Tuning an antibody against a mycobacterial DUF3562 protein

The target is a DUF3562 domain-containing protein from Mycobacterium, or possibly one domain of it: MVQVSEERLLADIERRLAGEFPRFAADDVGDLLRQEHARFRGSRIRDYVTLLAEKRARDELKRRLN

The starting binder is an antibody Fv: VH: QVQLQESGPGLVKPSETLSLTCTVSGGSVSSSDYAWGWIRQPPGKGLEWIGSIYRYEITPYNPSLKSRVTISVDTSKNQFSLKMNSMTAADTAVYYCARADVGSASPDSLTILVFFDYWGQGTLVTVSS VL: QSALTQPPSVSGAPGQRVAISCTGSSANIGAGNSVHWYQQLPRTAPKLLIYGSNKRPSGVPDRFSGSQSGTSASLVITGLQPEDEADYFCQSLDSSPVQLVFGTGTKVTVL

Folding the sequences together gives this model.
């Protein structure tokens, strides 16, 4: 199984989140995602970081729509 | 509401490859909120995590099994699968598929939770001549 | 390969309190990683009982509770009932190496 870089995964996540939340500018979605991801910069556990960053970014975007 | 169902052969010959499939219903294997895992339990013994997959391509594996395990997703069938090479009698076990929830509800954002909230019924795989 | 140690069995009479220990290391529970608990009734799949060390999913009675301190966690069952006779497994995230680890399992017997 080939592992994909976190950078590539984040780019894919940003594109999907921007499509899911068209009311937000794509740059704002990307900034939020990278902000959430950066919280885990020092973590030794990398296998779940992009999943968690996406989940946290989605929750925040949902919160902002209300 | 999510249901998981294992399928595959119940008997595997030594040195051959095990191939199991988990069909997900009431939810999507493509969900970005969850990972999808395989856990096994030898008869009368404890649980051993084999590996998980999320987002198509991230596949954390049990380090002791990593060299012979592959987990994959088929989004068109809403399934994920386990292949395990070089089976031996020690691999005889009930094999479970399960959905993993991933969170950070710990006191710090660096602490990661991974737990299995829905399990399949399990399928016994016997490795024998 | 389990890295978390549990007693092989505990027992109690109906209505009693039992506690199940789950002992890990500095690489898992001692690193602050949460502990999750599963109940496995005879000949059935495991079922999530406690997550995040002390949270109960919907449908789990409040007589089940969990806690965590140091390198150990505990599952407590108060008001023990015959249907609680099962195997119980703890689980955590290990950081060296990165993996999910289960406890060795505890059989609860109701006398």

Every structure and binding effect here is computed, not measured. Numbering runs sequentially along each chain rather than following an antibody scheme. H: and L: mark the binder's heavy and light chains, and residues without a prefix belong to the target.

The Fv sits across a helical surface and an adjoining loop. H:Tyr54 and H:Val102 rest against Tyr48 and Leu51, with H:Val114 also on Tyr48. Beside this hydrophobic patch, H:Asp33, H:Arg55 and H:Asp101 form salt bridges with Arg58, Glu54 and Lys55, respectively. The light chain's third CDR loop gathers around Ile45. Each design below is made from, and compared with, the best so far, called the parent sequence.

Problem: L:Ser95 lies against Ile45. Which binds more strongly, L:S95D or the parent sequence?

Solution: Neither; they are predicted to be about equivalent, so the parent sequence stays. Aspartate keeps the Ile45 contact, suggesting that this spot tolerates a small charged side chain.

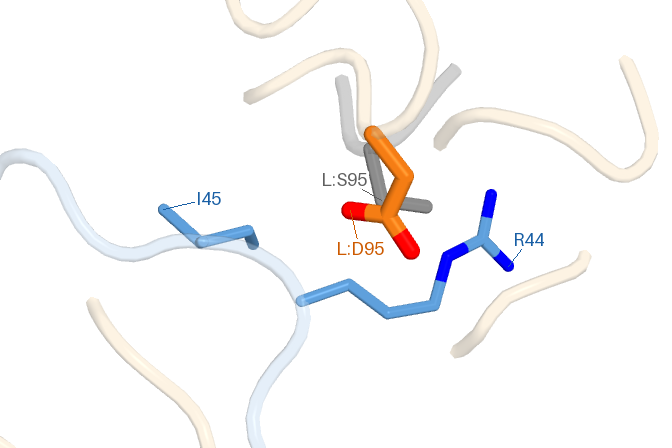
L:S95D near Arg44 and Ile45, with the old side chain gray, the new one orange and target residues blue. Each close-up shows one of several predicted models, with close polar atoms joined by dashes; the discussion ignores those that don't recur across predictions.

Problem: H:Ser32 hydrogen bonds to Glu54 and Arg58, H:Leu110 touches Arg39 and Phe40, and H:Ile112 touches Ile45. Does H:S32D + H:L110F + H:I112F hurt or help?

Solution: It hurts predicted binding and is set aside. The complex cannot be modelled with confidence. Two bulky rings might crowd the interface, or aspartate might repel Glu54, but these effects cannot be separated.

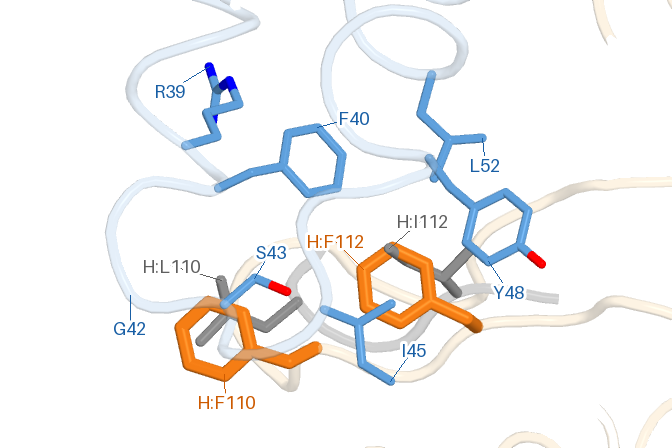
H:L110F and H:I112F beside Arg39, Phe40, Ile45 and Leu52.

Problem: H:Arg55 pairs with Glu54 but also lies near the positively charged Arg16. Would skipping H:R55Q mean missing a better binder?

Solution: Yes, it is predicted to bind better and becomes the parent sequence. Glutamine hydrogen bonds to Glu54 and to both the side chain and backbone of Thr50, while nestling against Thr50 and Leu51. H:Tyr54 also gains a bond to the Tyr48 backbone. A neutral amide probably suits this mixed-charge spot because it can engage Glu54 without repelling Arg16.

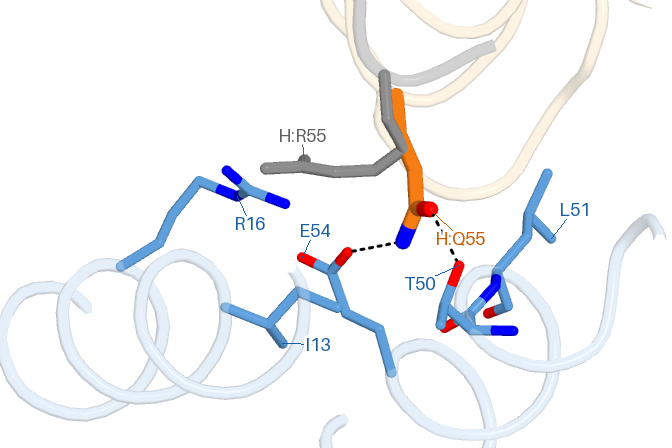
H:R55Q among Arg16, Thr50, Leu51 and Glu54.

Problem: H:Pro60 now only grazes Asp47 and Tyr48. Is H:P60K bad news for binding?

Solution: It is neutral news in the prediction, and proline stays. Lysine forms a salt bridge with Asp47, but such a pair may only repay the cost of shedding water and restraining a flexible side chain.

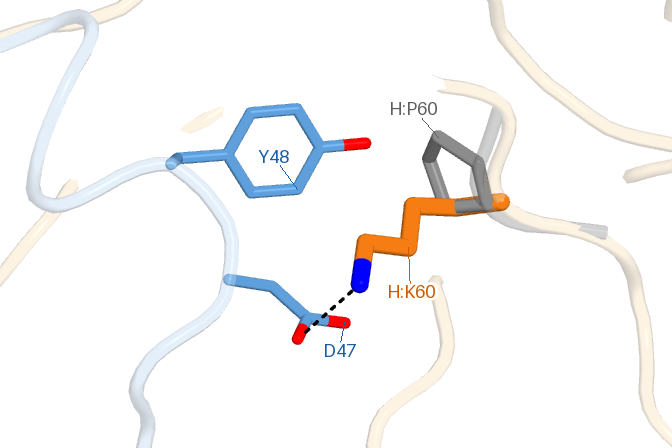
H:P60K beside Asp47 and Tyr48.

Problem: In the current parent sequence, H:Ile112 rests on Leu52. How does H:I112M rank against it?

Solution: The parent sequence is predicted to bind far more strongly. The variant has no reliable placement on the target. Methionine is also hydrophobic, so isoleucine's compact, branched shape may be what counts.

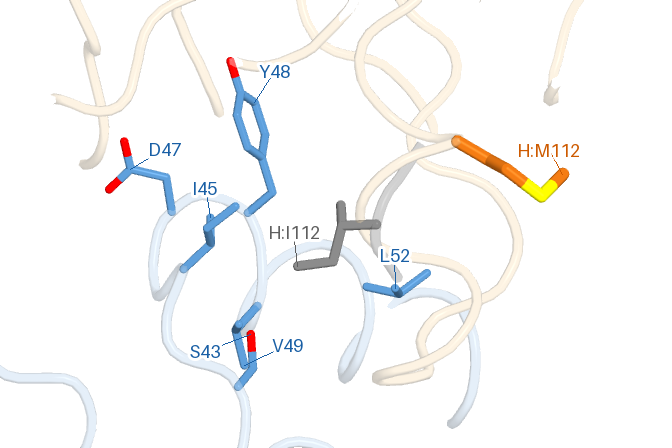
H:I112M overlaid on the parent's pose, near Ile45, Tyr48, Val49 and Leu52.

Problem: H:Ser32 bonds to Glu54 and Arg58, H:Ile58 touches Leu9, and L:Asn33 brushes Ile45. Does H:S32N + H:I58P + L:N33S help or hurt?

Solution: It hurts predicted binding badly and is dropped. H:Asn32 trades both hydrogen bonds for one to Arg16, H:Pro58 hardly reaches Leu9, and L:Ser33 makes no lasting contact. H:Tyr54 and H:Gln55 lose their bonds to the target backbone. Proline may distort their shared loop, though no single substitution can be blamed.

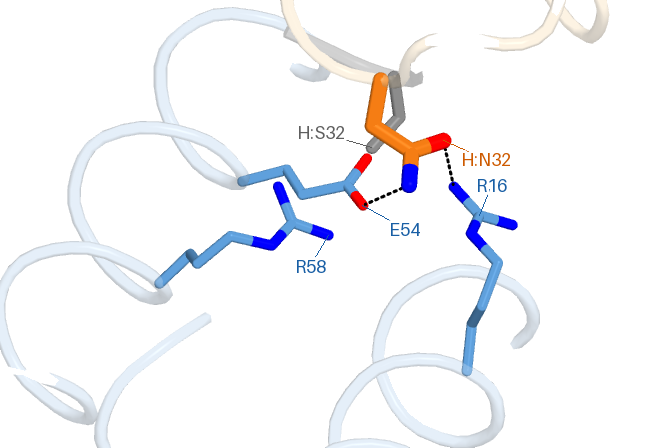
H:S32N among Arg16, Glu54 and Arg58.

Problem: L:Val98 sits against Ile45 and Asp47. Would leaving out L:V98Y cost a better binder?

Solution: No, predicted binding declines, so valine stays. Tyrosine keeps both neighbors and adds Tyr48, so the contacts do not explain the loss.

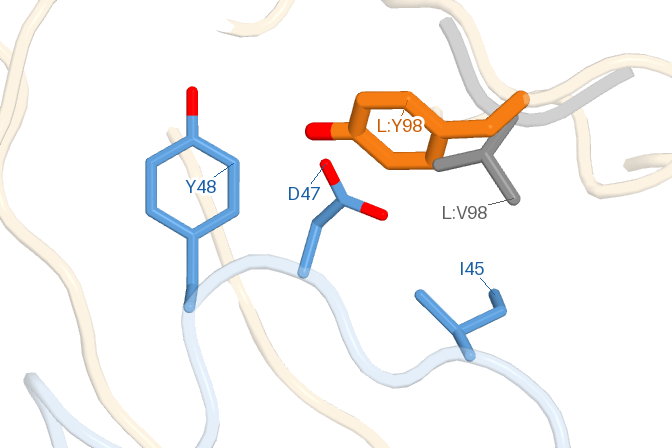
L:V98Y beside Ile45, Asp47 and Tyr48.

Problem: H:Gly103 skims Leu52, H:Leu110 lies on Phe40 and Gly42, and L:Asn33 brushes Ile45. Is H:G103S + H:L110I + L:N33M bad news?

Solution: No, good news: predicted binding rises, and all three substitutions enter the parent sequence. H:Ser103 still only skims Leu52, H:Ile110 adds Ser43, and L:Met33 settles against Ile45. Methionine is a plausible partner for that hydrophobic side chain, and serine may stiffen its loop, but the credit belongs to the set.

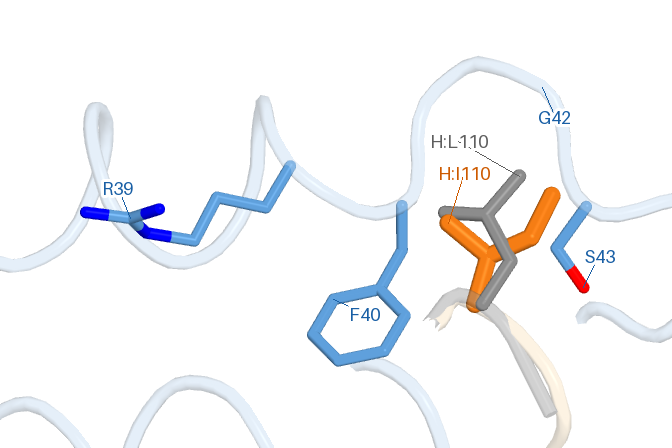
H:L110I beside Arg39, Phe40, Gly42 and Ser43.

Problem: H:Ser104 hydrogen bonds to Arg56, H:Ser106 lies just within reach of it, and L:Asp94 grazes Ile45. Which is stronger, H:S104R + H:S106G + L:D94Y or the parent sequence?

Solution: The parent sequence, by a wide predicted margin. The variant's binding geometry is uncertain. Placing arginine by Arg56 could cause repulsion and glycine could loosen the loop, but neither is tested alone.

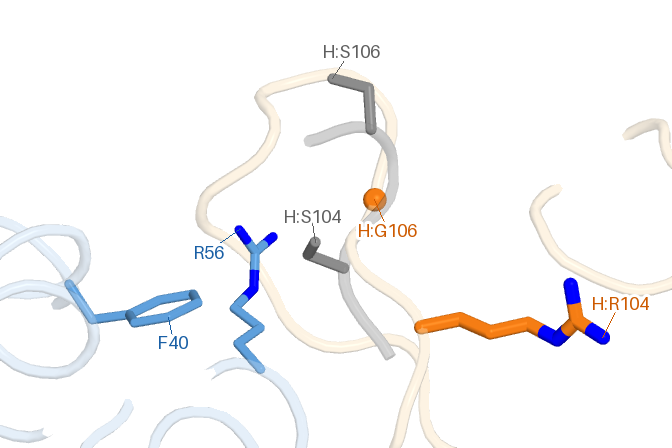
H:S104R and H:S106G overlaid on the parent's pose, near Phe40 and Arg56.

Problem: H:Asp33 pairs with Arg58 and touches Lys55, H:Ala35 barely reaches Tyr48 and Leu51, and L:Val98 meets Ile45 and Asp47. Does H:D33W + H:A35I + L:V98Y hurt or help?

Solution: It hurts in the model and is not kept. H:Trp33 lies against Lys55 and Arg58, H:Ile35 fills in toward Tyr48 and Leu51, and L:Tyr98 bonds to the Arg44 backbone. However, Arg58 loses its salt bridge and its bond to H:Ser32, and H:Val102 leaves Tyr48. Those losses may matter, although L:V98Y was already unfavorable alone.

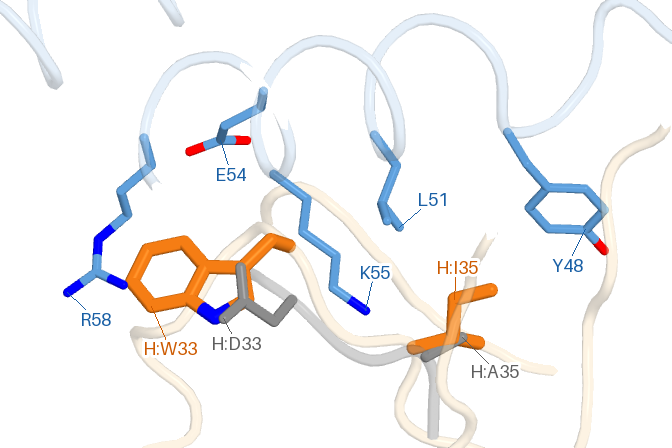
H:D33W and H:A35I near Tyr48, Leu51, Lys55 and Arg58.

Problem: H:Tyr54 covers Tyr48 and Leu51 and bonds to the Tyr48 backbone. Would passing over H:Y54K mean missing a better binder?

Solution: No, predicted binding falls sharply, and tyrosine stays. Lysine keeps Leu51 and forms a salt bridge with Glu54, but abandons Tyr48 and approaches Arg16. H:Gln55 also loses its bonds to Glu54 and the Thr50 backbone. The ring probably both covers the hydrophobic patch and positions its neighbor.

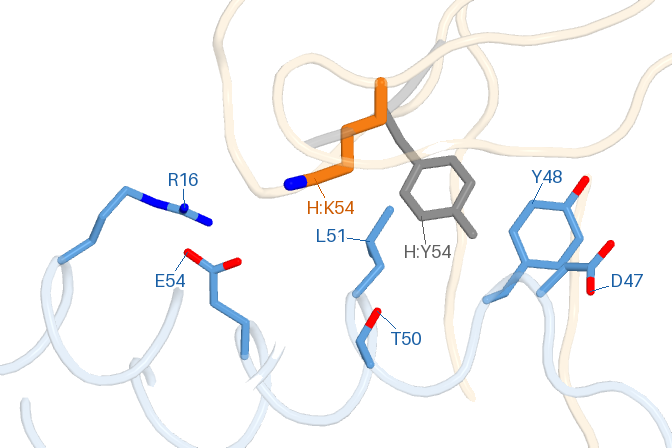
H:Y54K among Arg16, Tyr48, Leu51 and Glu54.

Problem: H:Ser32 leans on Glu54 and hydrogen bonds to it and to Arg58. Is H:S32T bad news for binding?

Solution: No, predicted binding improves, and this becomes the parent sequence. Threonine keeps both hydrogen bonds and gains no new partner, so the contacts leave the gain unexplained. Its branching may hold the hydroxyl in a useful orientation.

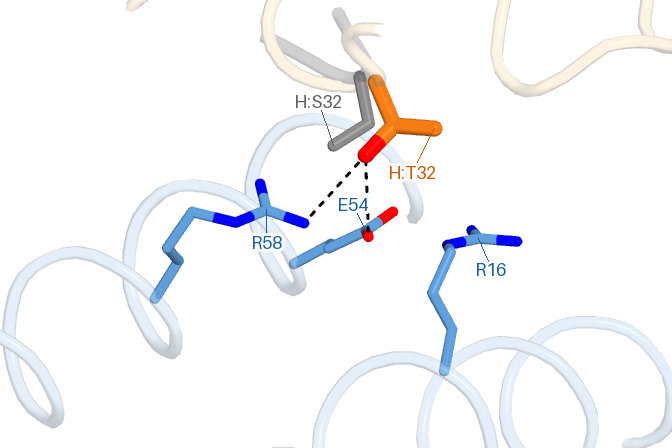
H:S32T beside Arg16, Glu54 and Arg58.

Problem: L:Ser95 still lies against Ile45. How does L:S95D rank against the updated parent sequence?

Solution: They look equivalent in the prediction, so serine stays. This time aspartate adds a salt bridge with Arg44 while keeping Ile45. As with H:P60K, a new charge pair brings no clear benefit, perhaps because water competes for it.

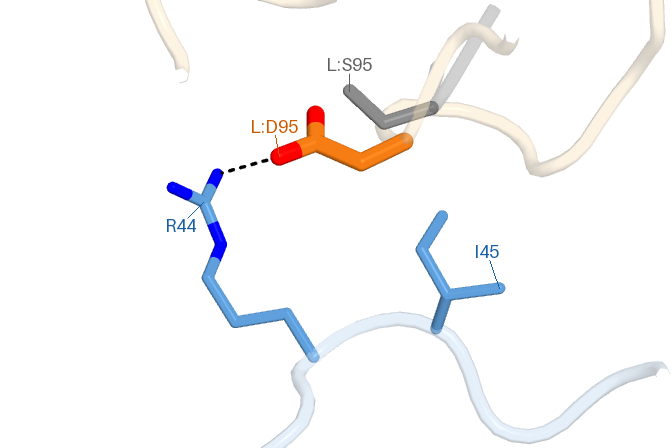
L:S95D beside Arg44 and Ile45.

Problem: H:Gln55 bonds to Thr50 and Glu54 and fits against Thr50 and Leu51. Does H:Q55Y help or hurt?

Solution: It greatly hurts predicted binding, so glutamine stays. Tyrosine bonds to Glu54 and the backbones of Thr50 and Leu51, but loses the hydrogen bond and packing with Thr50's side chain. Neutrality alone seems insufficient: the slimmer amide probably fits where a rigid ring does not.

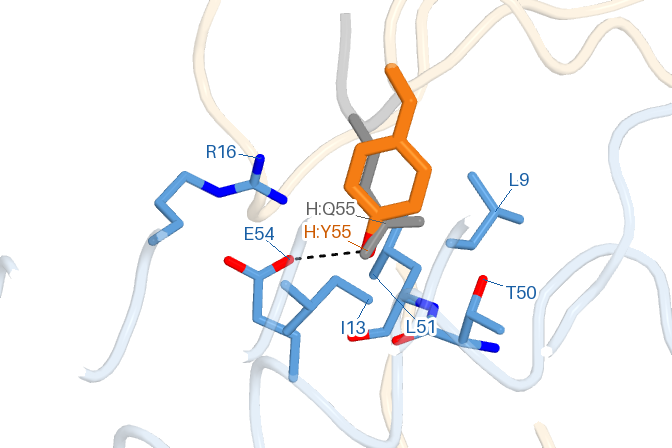
H:Q55Y among Arg16, Thr50, Leu51 and Glu54.

Problem: H:Ile112 continues to rest on Leu52. Would omitting H:I112Q mean missing a better binder?

Solution: No, predicted binding drops steeply, and isoleucine stays. No dependable model of the complex emerges. Glutamine is polar and, like methionine, unbranched, which again suggests a need for a compact hydrophobic shape.

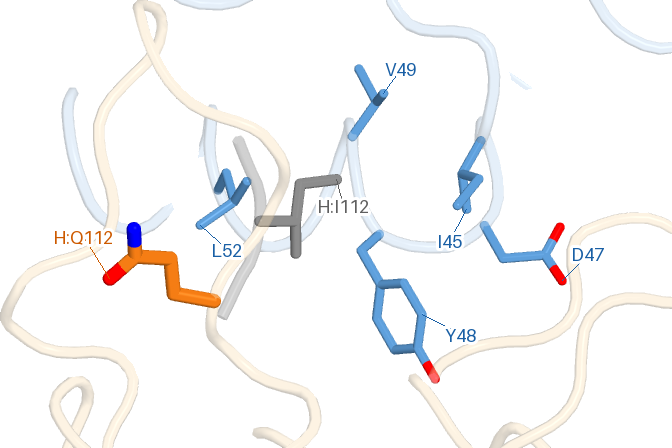
H:I112Q overlaid on the parent's pose, near Ile45, Tyr48, Val49 and Leu52.

Problem: H:Ile110 touches Phe40 and Ser43. Is reverting it with H:I110L bad news?

Solution: No, the predicted effect is neutral, and isoleucine is retained. Leucine makes no persistent target contact, so this contact appears dispensable. The earlier three-part gain therefore probably owes more to H:G103S, L:N33M or both.

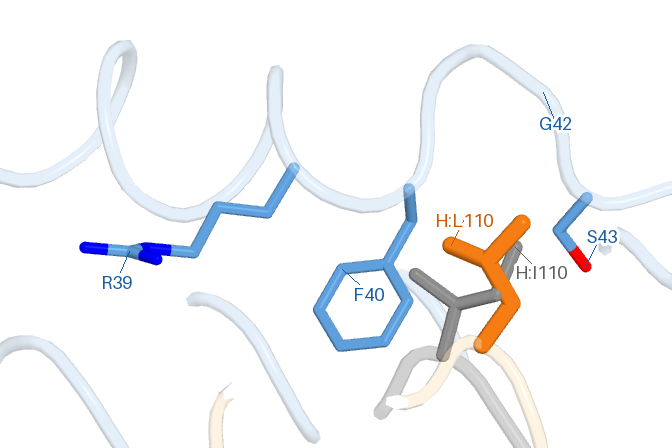
H:I110L near Arg39, Phe40, Gly42 and Ser43.

Problem: H:Val114 sits against Tyr48. Which binds more strongly, H:V114Y or the parent sequence?

Solution: The parent sequence is predicted to be far stronger and is kept. The variant cannot be placed confidently. Tyr48 is already closely surrounded, so there may be no room for another ring.

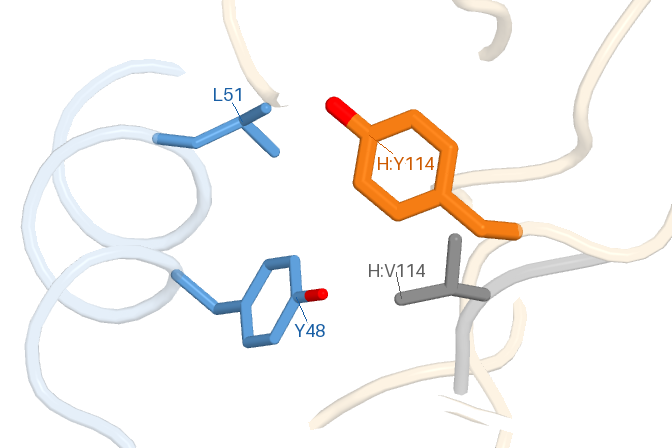
H:V114Y overlaid on the parent's pose, beside Tyr48 and Leu51.

Problem: H:Val102 fits against Tyr48, Leu51 and Leu52, and its backbone bonds to Lys55. Does H:V102W hurt or help?

Solution: It hurts predicted binding severely, and valine stays. Tryptophan keeps both leucines and the backbone bond but shifts from Tyr48 toward Lys55. H:Thr32 loses Glu54, and H:Asp33 loses Lys55 and Arg58. The large ring probably pushes these polar partners apart.

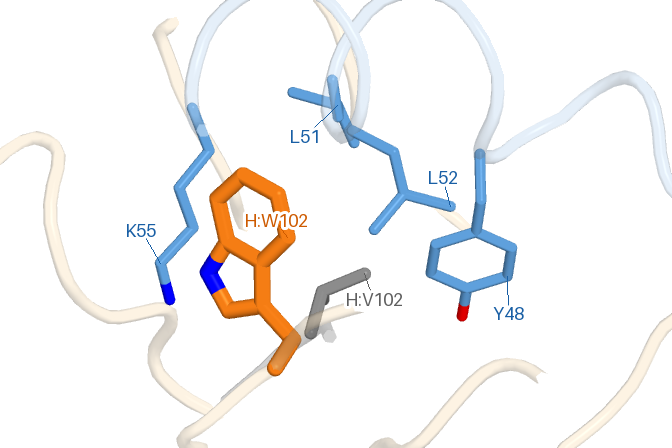
H:V102W among Tyr48, Leu51, Leu52 and Lys55.

The best design carries H:S32T + H:R55Q + H:G103S + H:L110I + L:N33M. It has a confidently modelled interface and is predicted to bind far better than the start: VH: QVQLQESGPGLVKPSETLSLTCTVSGGSVSSTDYAWGWIRQPPGKGLEWIGSIYQYEITPYNPSLKSRVTISVDTSKNQFSLKMNSMTAADTAVYYCARADVSSASPDSITILVFFDYWGQGTLVTVSS VL: QSALTQPPSVSGAPGQRVAISCTGSSANIGAGMSVHWYQQLPRTAPKLLIYGSNKRPSGVPDRFSGSQSGTSASLVITGLQPEDEADYFCQSLDSSPVQLVFGTGTKVTVL

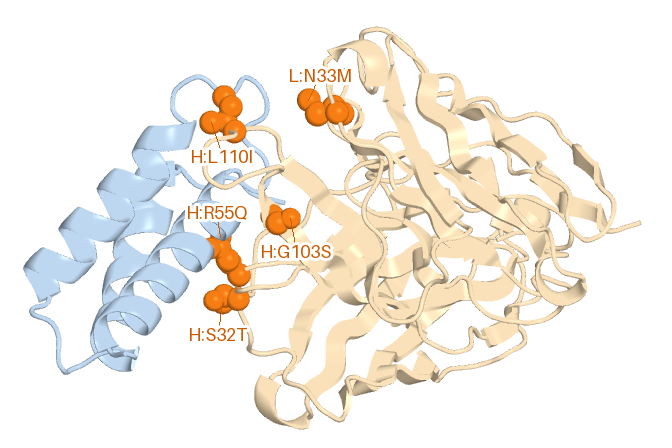
The final complex, with the target pale blue, the binder pale orange and side chains that differ from the start shown as orange spheres.

The predictions favor a close fit over Tyr48, Leu51 and Leu52, with an aromatic ring at H:Tyr54 and compact, branched hydrophobic side chains at H:Val102, H:Ile112 and H:Val114. Around that core, they favor a neutral amide at H:Gln55 for Thr50 and Glu54, and the small hydroxyl-bearing H:Thr32 for Glu54 and Arg58.

The best model also meets Arg58 and Lys55 with the acidic H:Asp33 and H:Asp101, Arg56 with H:Ser104, and Ile45 with L:Met33, although their individual contributions are untested. Positions H:60, H:110 and L:95 look more forgiving, and extra salt bridges to Asp47 or Arg44 bring no clear predicted gain.

The predictions argue against positive charge near Arg16, unbranched replacements for H:Ile112, and large rings at H:55, H:102, H:114 or L:98. On this target, they favor side chains that fit the available space and leave neighboring hydrogen bonds intact.